The target is a hemerythrin domain-containing protein from Pseudomonadota.

Target sequence: MSQISQYMTQDHRACDERFASAEEAVSTQDWESAAVQFEGFQQAMERHLGMEEETLFPEFEQATGNTMGPTQMMRMEHEQMRDLIRQLAAALHAQDVDTYLGVSETLLIMMQQHNVKEEQILYPMTDQALGGTDVLDRMQQR

Starting nanobody, numbered sequentially rather than by an antibody scheme: DVQLQESGGGLVQAGGSLRLSCAASGSISNFLMMGWWRQAPGKEREFVARIRRDGSTKLADSVKGRFTISIDSAENTLALQMNRLKPEDTAVYYCFARSKRMYWGQGTQVTVSS

The predicted pose of the binder on its target:
Amino acid sequence: MSQISQYMTQDHRACDERFASAEEAVSTQDWESAAVQFEGFQQAMERHLGMEEETLFPEFEQATGNTMGPTQMMRMEHEQMRDLIRQLAAALHAQDVDTYLGVSETLLIMMQQHNVKEEQILYPMTDQALGGTDVLDRMQQR
Amino acid sequence: DVQLQESGGGLVQAGGSLRLSCAASGSISNFLMMGWWRQAPGKEREFVARIRRDGSTKLADSVKGRFTISIDSAENTLALQMNRLKPEDTAVYYCFARSKRMYWGQGTQVTVSS
């Protein structure tokens, strides 16, 4: 397993854990913890998406000459996930457990489908195209 | 730390039934939810069904009315009853469980012949 795939896949798991922690706090109506855990999830997701959108995807597109392929699809899915995260934030603010858990299930499904495509297809392609570059180091410094 | 093992897959003719089971190494009452995903050859993995700790269920539109998800607390297993199977139900079926982390089984093949 190359360094880009390994690092980014591990970051997916870290985001998954923060997502689950926020959902559990909401499900038990521990609103003080829910606010803290959701902020942690939101920050972890924005860091992850930022590494991809600001560094990984542009470098892959430049190295391969492909700007209309898999990275454009991933950017579109990122915006869909951000919309769901905004809906979670609104439900959290309203202390609306049912809406939060419903939107959370939709996001869970989308994240798992998205992450599988990256882990099984895109990240291996980035390992091939960007191996030996400083791309990983630059993402880690973000 | 949590291990999930699917069973009950196999070959069945269209219109037939199968019952999948998923055994967990820890108590299933500790999960927030459990469920099933599937992946057909050449397709993206798709959601099938889940059941929450409070017993509420959700099924994908493509399987509503044909599939039923349940928990057998005495056997510590998750089940998926699949009725009126169609060739498009052919896939590898994965059990999942969610707590602080997502856990996945190894998958069991379901093949529906016409």
């Amino acid at each position: 397993m190359s360094q880009i795939s390994q690092y980014m896949t591990q970051d997916h798991r870290a985001c998954d854990e923060r997502f689950a922690s926020a959902e559990e706090a909401v499900s038990t109506q521990d609103w003080e913890s829910a606010a803290v855990q959701f902020e942690g999830f939101q920050q972890a997701m924005e860091r992850h998406l930022g590494m991809e959108e600001e560094t990984l995807f542009p470098e892959f597109e430049q190295a391969t000459g492909n700007t209309m392929g898999p990275t454009q699809m991933m950017r579109m899915e990122h915006e869909q996930m951000r919309d769901l995260i905004r809906q979670l934030a609104a439900a959290l603010h309203a202390q609306d457990v049912d809406t939060y858990l419903g939107v959370s299930e939709t996001l869970l499904i989308m994240m798992q489908q998205h992450n599988v495509k990256e882990e099984q297809i895109l990240y291996p392609m980035t390992d091939q195209a960007l191996g030996g570059t400083d791309v990983l180091d630059r993402m880690q410094q973000r | 730390d949590v291990q999930l093992q699917e069973s009950g897959g196999g070959l069945v003719q269209a219109g037939g039934s199968l019952r999948l089971s998923c055994a967990a190494s820890g108590s299933i009452s500790n999960f927030l939810m459990m469920g099933w995903w599937r992946q057909a050859p050449g397709k993206e993995r798709e959601f099938v069904a889940r059941i929450r700790r409070d017993g509420s269920t959700k099924l994908a539109d493509s399987v509503k009315g044909r599939f039923t998800i349940s928990i057998d607390s005495a056997e510590n297993t998750l089940a998926l009853q699949m009725n009126r199977l169609k060739p498009e139900d052919t896939a590898v079926y994965y059990c999942f469980a969610r707590s602080k982390r997502m856990y996945w089984g190894q998958g069991t093949q379901v093949t529906v012949s016409s």

All structures and mutation effects here are computed predictions, not measurements.

The first candidate is M33D in CDR1, where the binder's Met33 rests against target Glu105. Predicted affinity improves greatly over the starting design, and this becomes the baseline, the design that further mutations build on. Asp33 sits near target Glu23, a like charge. Binder Leu32 gains contact with target Ala20 and binder Lys58 with target Glu105, while binder Arg98 loses target Phe19 and Ala20. These contacts don't explain the gain, since neighboring acids would normally repel.

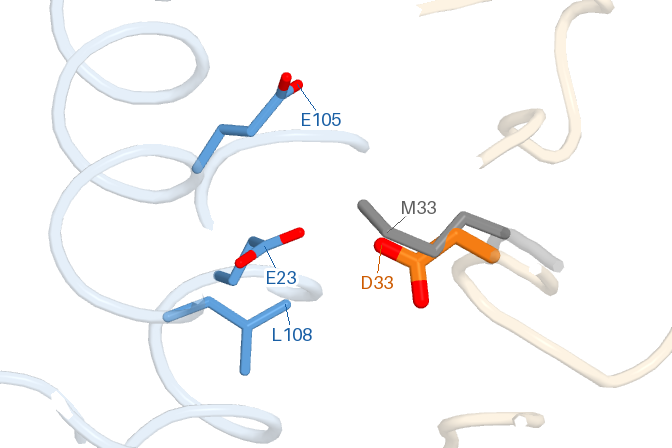
M33D near target Glu23, Glu105 and Leu108, with the old side chain gray, the new one orange and target residues blue. Each close-up shows one of several predicted models, with close polar atoms joined by dashes; the text follows the consensus of the predictions, so the two can differ.

Next is L32P/R98E/M102Y. Leu32 touches target Ala20 and Glu24. In CDR3, Arg98 forms a salt bridge with target Glu23 and leans on Leu108, while Met102 meets target Gln112. The predicted verdict is a badly impaired binder, so the baseline stays. The variant has no reliable placement on the target. Putting an acid opposite target Glu23 is a plausible cause, though proline could also distort CDR1.

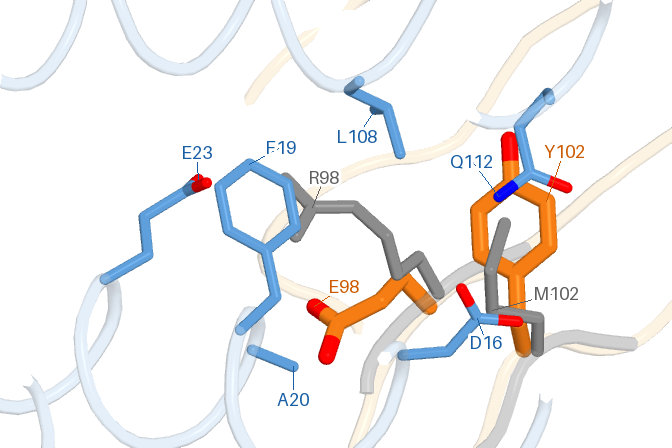
R98E and M102Y overlaid on the earlier design's pose, with target Glu23, Leu108 and Gln112.

L32F/R53Y/K100R changes all three loops. Leu32 lies against target Ala20 and Glu24, Arg53 in CDR2 grazes target Glu24, and Lys100 skims target Asp16, Glu17, Ala20 and Ser21. Together the mutations increase predicted affinity, and all three enter the baseline. Phe32 now lies against target Glu23 and Tyr53 against target Ser27, while Arg100 stays peripheral. Binder Asp33 is now near target Glu105 instead of Glu23. The two rings may offer broader surfaces to the target helix, but this candidate alone can't divide the credit.

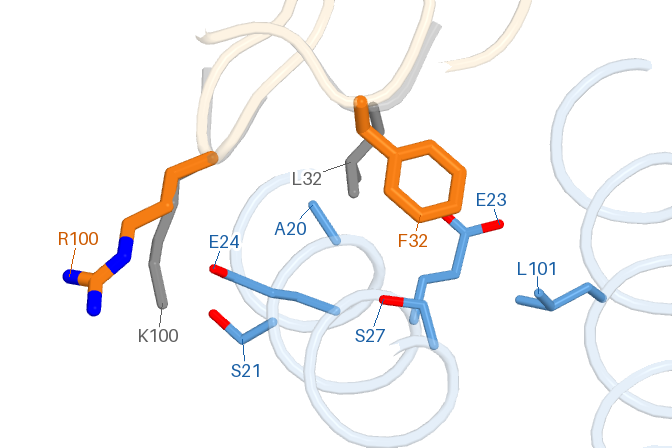
L32F and K100R with target Ala20, Glu23, Glu24 and Ser27.

F32L/D33M/M102F restores the original CDR1 and puts a ring in CDR3. Beforehand, Phe32 contacts target Glu23, Asp33 is near target Glu105, and Met102 touches target Gln112. Against the baseline, modelled binding is much weaker, and the candidate is dropped. No dependable pose emerges. Undoing the favorable M33D probably contributes, although the other mutations may too.

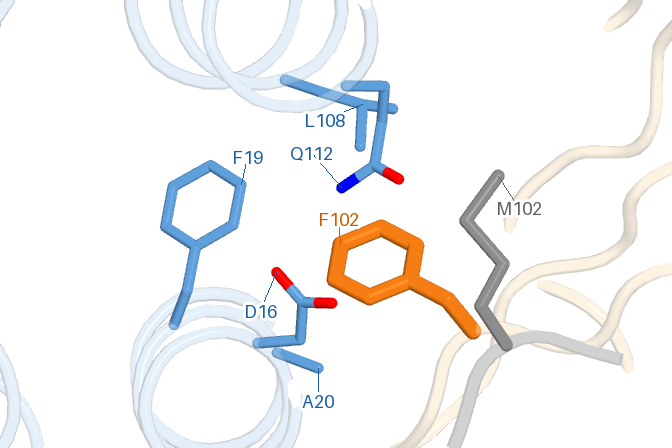
M102F with target Asp16, Phe19, Leu108 and Gln112.

Y53R/R98I/M102F replaces the tyrosine on target Ser27, the arginine spanning target Glu23 and Leu108, and the methionine on target Gln112. Computed affinity shows a steep decline from the baseline, which is kept. The complex is too uncertain to read contacts from. Isoleucine can't reproduce Arg98's salt bridge, which is one possible reason among several.

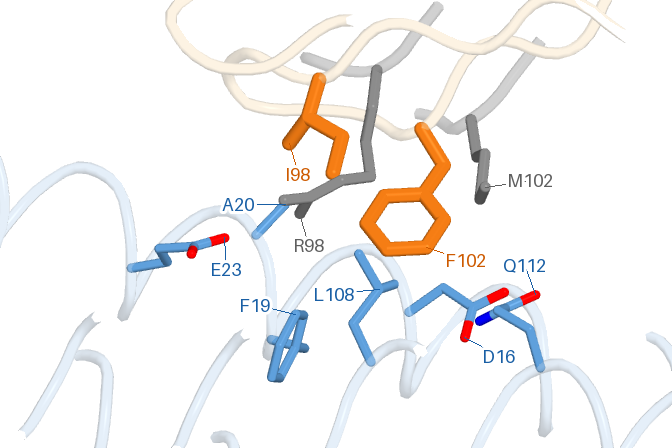
M102F and R98I with target Asp16, Glu23, Leu108 and Gln112.

In F32T/R98I/S99F, the outgoing Phe32 and Arg98 both contact target Glu23, Arg98 also reaches target Leu108, and Ser99 only brushes target Ala20. The prediction is a severely impaired binder, and nothing carries forward. With no trustworthy pose, I can only infer that removing two partners of target Glu23 is costly, or that a ring fits poorly at binder position 99.

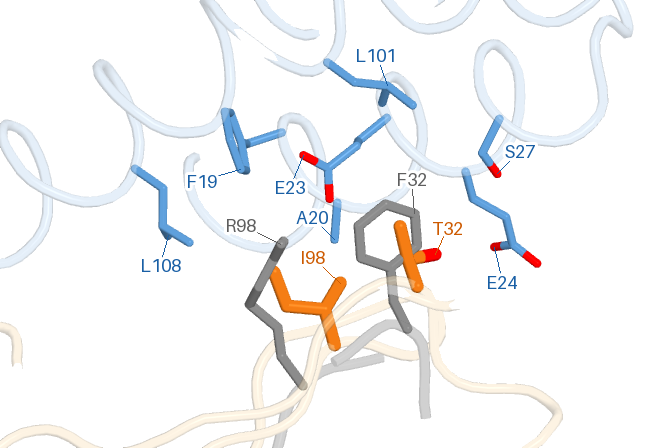
R98I and F32T with target Ala20, Glu23, Glu24 and Leu108.

Now comes F32L alone, removing the ring that lies on target Glu23. This change sharply decreases the binder's predicted affinity, so Phe32 stays. Leu32 returns to target Ala20 and Glu24, and binder Asp33 is again close to target Glu23 rather than Glu105. Here position 32 is isolated, and being hydrophobic is apparently not enough. The flat ring may cover the aliphatic part of the glutamate better, or hold CDR1 in a more favorable position.

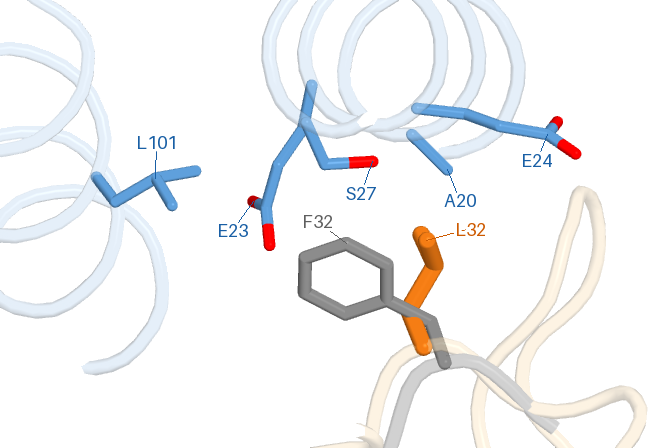
F32L with target Ala20, Glu23 and Glu24.

M102F is also tried alone, replacing the methionine that touches target Gln112. Compared with the baseline, expected binding is weaker, and the mutation is not kept. Phe102 retains target Gln112 and adds Leu108, so the contacts don't account for the decline. Perhaps a rigid ring is harder than flexible methionine to accommodate in this version of the loop.

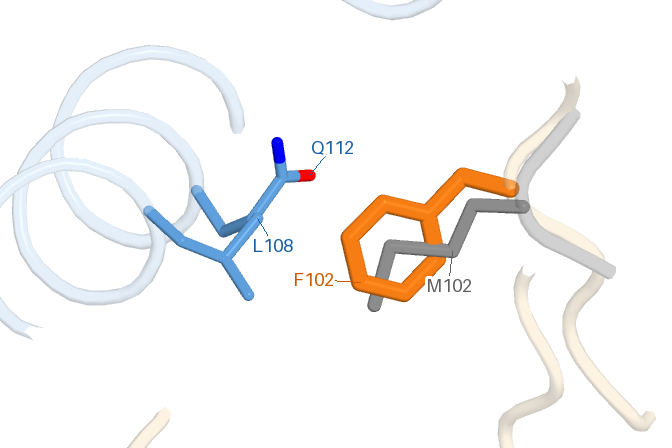
M102F beside target Leu108 and Gln112.

F32K/R50H/S99T alters Phe32 on target Glu23, Ser99 at the edge of target Ala20, and CDR2's Arg50, which lies against target Glu105 and forms a salt bridge with it. Predicted affinity declines, leaving the baseline unchanged. Lys32 touches target Ala20, and Thr99 remains marginal. His50 hydrogen bonds to target Glu105 and contacts Ile109. Elsewhere, binder Arg100 gains a salt bridge to target Glu24, but binder Glu44 loses its bridge to target Lys117 and binder Trp37 loses target Ile109. The new contacts probably fail to repay the lost ring and charge pairs.

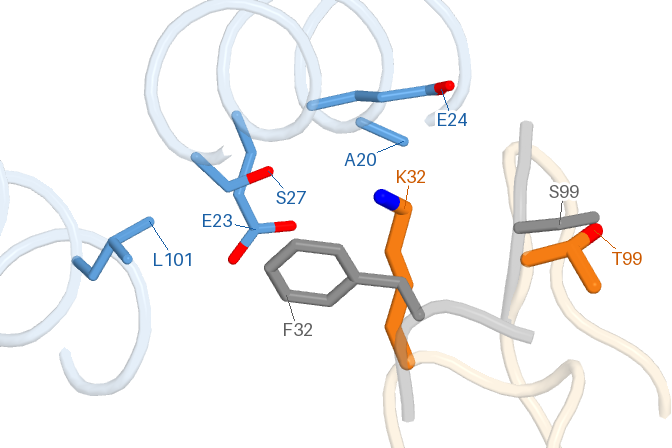
F32K and S99T with target Ala20, Glu23 and Glu24.

Y53L/R98Y/R101K changes Tyr53 on target Ser27, Arg98 on target Glu23 and Leu108, and Arg101, which forms a salt bridge with target Glu17. The computed verdict is a far poorer binder, and it is set aside. No convincing arrangement of the complex appears. Lysine preserves the charge at 101, whereas tyrosine removes it at 98. Arg98 is again a suspect, but so is the loss of Tyr53.

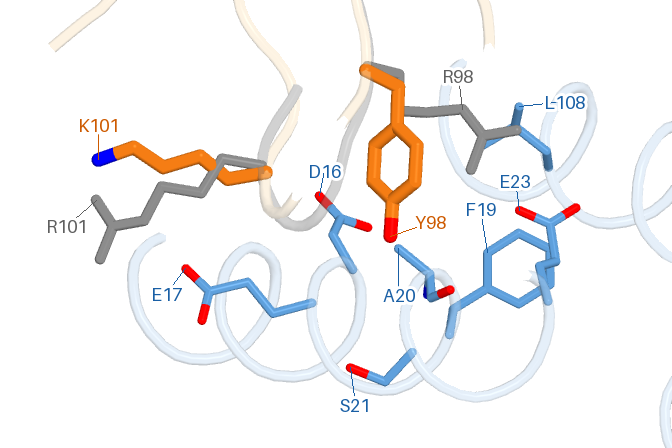
R98Y and R101K overlaid on the earlier design's pose, with target Glu17, Glu23 and Leu108.

Y53R by itself puts the original arginine in place of the tyrosine resting on target Ser27. The change greatly lowers modelled affinity, so Tyr53 is retained. Arg53 finds no consistent partner, binder Arg50 loses its close packing against target Glu105, and binder Asp33 is no longer near that glutamate. A positive charge seems to be no substitute for the ring, even beside an acidic surface.

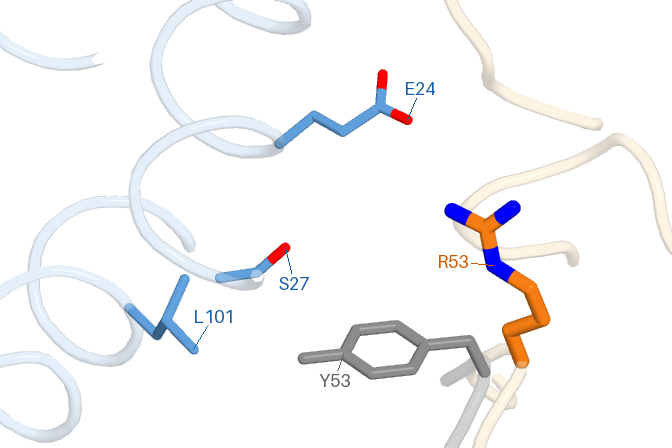
Y53R with target Glu24, Ser27 and Leu101.

Y53G removes that same side chain from target Ser27 altogether. Relative to the baseline, predicted binding is far weaker, and the candidate is discarded. Gly53 makes no lasting contact, and binder Arg52 loses a hydrogen bond to the backbone of target Leu101. This suggests that the trouble with Y53R is the missing tyrosine more than the added arginine.

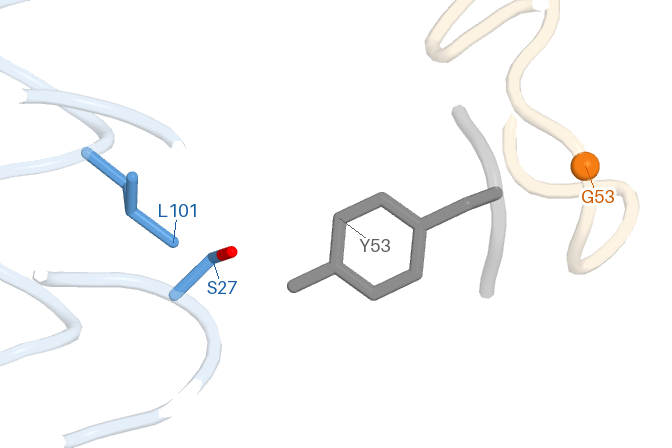
Y53G with target Ser27 and Leu101.

F32N/Y53R/S99W exchanges the rings on target Glu23 and Ser27 for polar residues and enlarges the serine that skirts target Ala20. Expected affinity falls far below the baseline, which stands. The binder's position is unresolved. The result fits the single mutations at 32 and 53, so it says little about Trp99 itself.

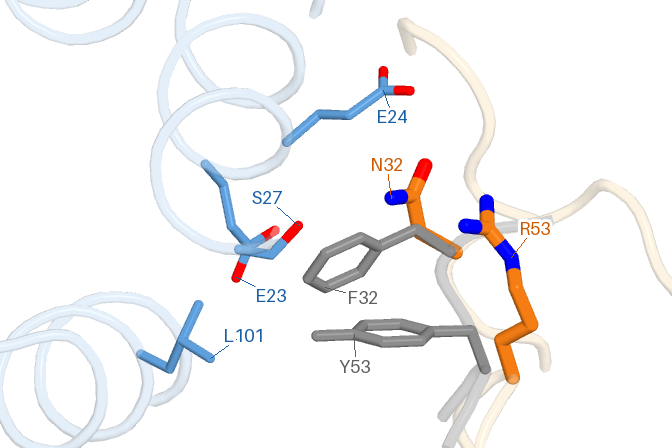
F32N and Y53R with target Glu23, Glu24, Ser27 and Leu101.

Y53L puts an aliphatic side chain where tyrosine meets target Ser27. The predicted verdict is a heavily impaired binder, so the baseline holds. Leu53 fails to settle against the target, and the hydrogen bond from binder Arg52 to the target's Leu101 backbone disappears again. Arginine, glycine and leucine all lose the contact with target Ser27, which suggests that tyrosine's reach and shape help seat CDR2.

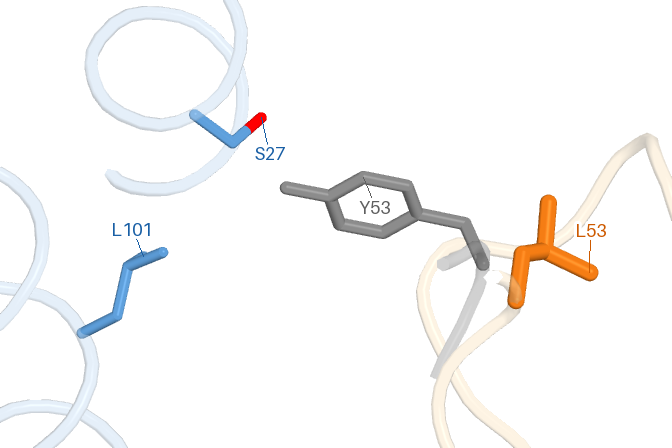
Y53L with target Ser27 and Leu101.

S99G/R100K/M102F lies wholly within CDR3. Ser99 grazes target Ala20, Arg100 lightly touches target Asp16, Glu17 and Ala20, and Met102 rests on target Gln112. The combination raises predicted affinity and becomes the baseline. Phe102 contacts target Asp16, Leu108 and Gln112, binder Phe96 joins it on Gln112, and Gly99 and Lys100 stay at the margin. CDR2 loosens somewhat: Arg50 no longer presses on target Glu105, Tyr53 eases off target Ser27, and Arg52 loses its bond to target Leu101. Since M102F alone is unfavorable, one or both neighboring mutations matter. Glycine may let the loop bend to seat the ring, though no candidate isolates that effect.

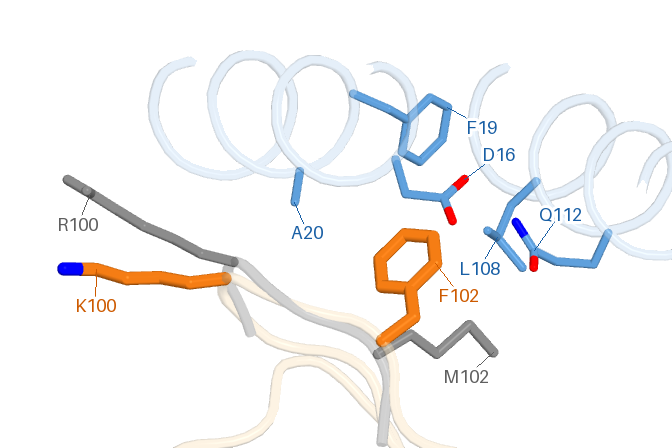
M102F and R100K with target Asp16, Ala20, Leu108 and Gln112.

R50I replaces an arginine that still forms a salt bridge with target Glu105. Versus the baseline, computed binding is much weaker, so Arg50 stays. Ile50 hardly reaches target Glu105 and Leu108. Binder Phe96 gains target Leu108, but in the framework Trp37 loses target Gln112 and Arg45 loses its backbone hydrogen bond to target Gln113. Position 50 likely needs a long, positive side chain, which also fits the decline of the candidate containing histidine there.

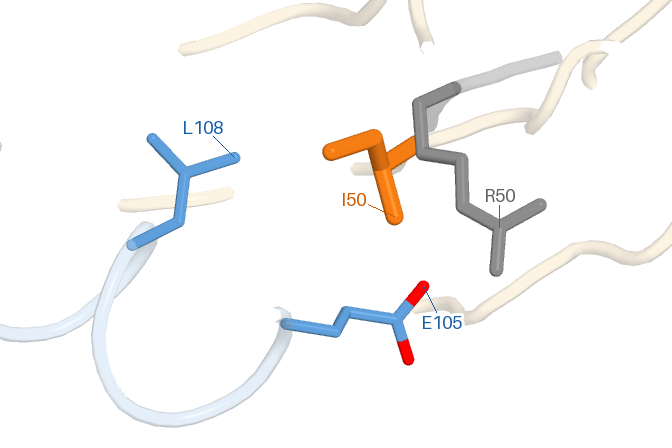
R50I with target Glu105 and Leu108.

R52N/Y53H/G99Y changes Arg52, another salt bridge partner of target Glu105, along with Tyr53 and Gly99, which only brush target Ser27 and Ala20 respectively. Predicted affinity drops steeply from the baseline, and the mutations are not adopted. There is no reliable pose to inspect. The lost charge, the smaller ring at 53 and the added bulk at 99 could each contribute.

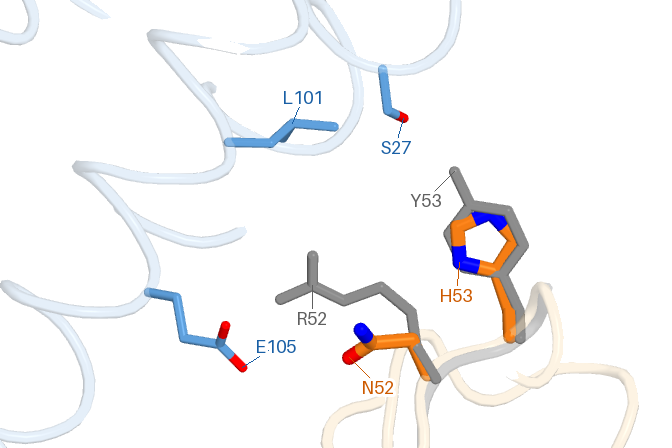
R52N and Y53H overlaid on the earlier design's pose, with target Ser27, Leu101 and Glu105.

The best design overall is L32F/M33D/R53Y/S99G/M102F relative to the start, with position 100 back at lysine. It is predicted to bind far better than the starting nanobody, and its interface is modelled with confidence.

Final sequence: DVQLQESGGGLVQAGGSLRLSCAASGSISNFFDMGWWRQAPGKEREFVARIRYDGSTKLADSVKGRFTISIDSAENTLALQMNRLKPEDTAVYYCFARGKRFYWGQGTQVTVSS

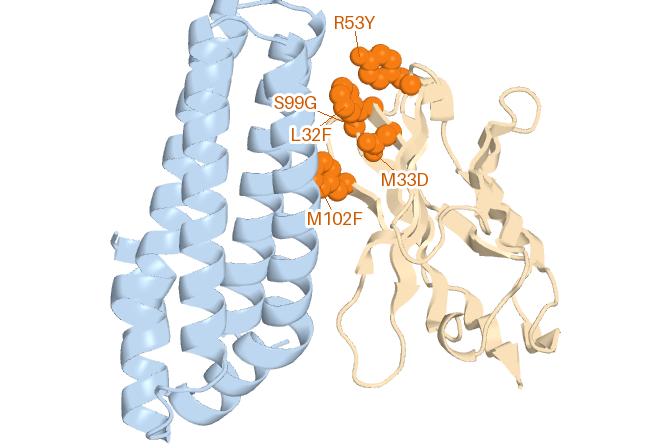
The whole final complex, with the target pale blue, the binder pale orange and side chains that differ from the start as orange spheres.

The predictions favor a binder that meets the glutamates on this target's helices with arginines: Arg50 and Arg52 on target Glu105, Arg98 on target Glu23, and Arg101 on target Glu17. Only Arg50 is tested alone, so the case for the others rests on contacts and combined mutations. The framework, never mutated here, also carries part of the interface. Its Trp37 and Phe47 cover target Ile109, while its Gln39, Glu44 and Arg45 make polar contacts with target Gln120, Lys117 and Gln113 respectively.

In the binder's loops, the predictions favor phenylalanine at 32 and tyrosine at 53, although the tyrosine's final contact is light. They prefer aspartate to methionine at 33 for reasons the contacts don't reveal. Phenylalanine at 102, facing target Asp16, Leu108 and Gln112, is favored only in the company of Gly99 and Lys100. They argue against removing the salt-bridging arginines or putting nonaromatic residues at 32 or 53. Bulky residues at 99 also look risky, though they appear only alongside other potentially damaging mutations.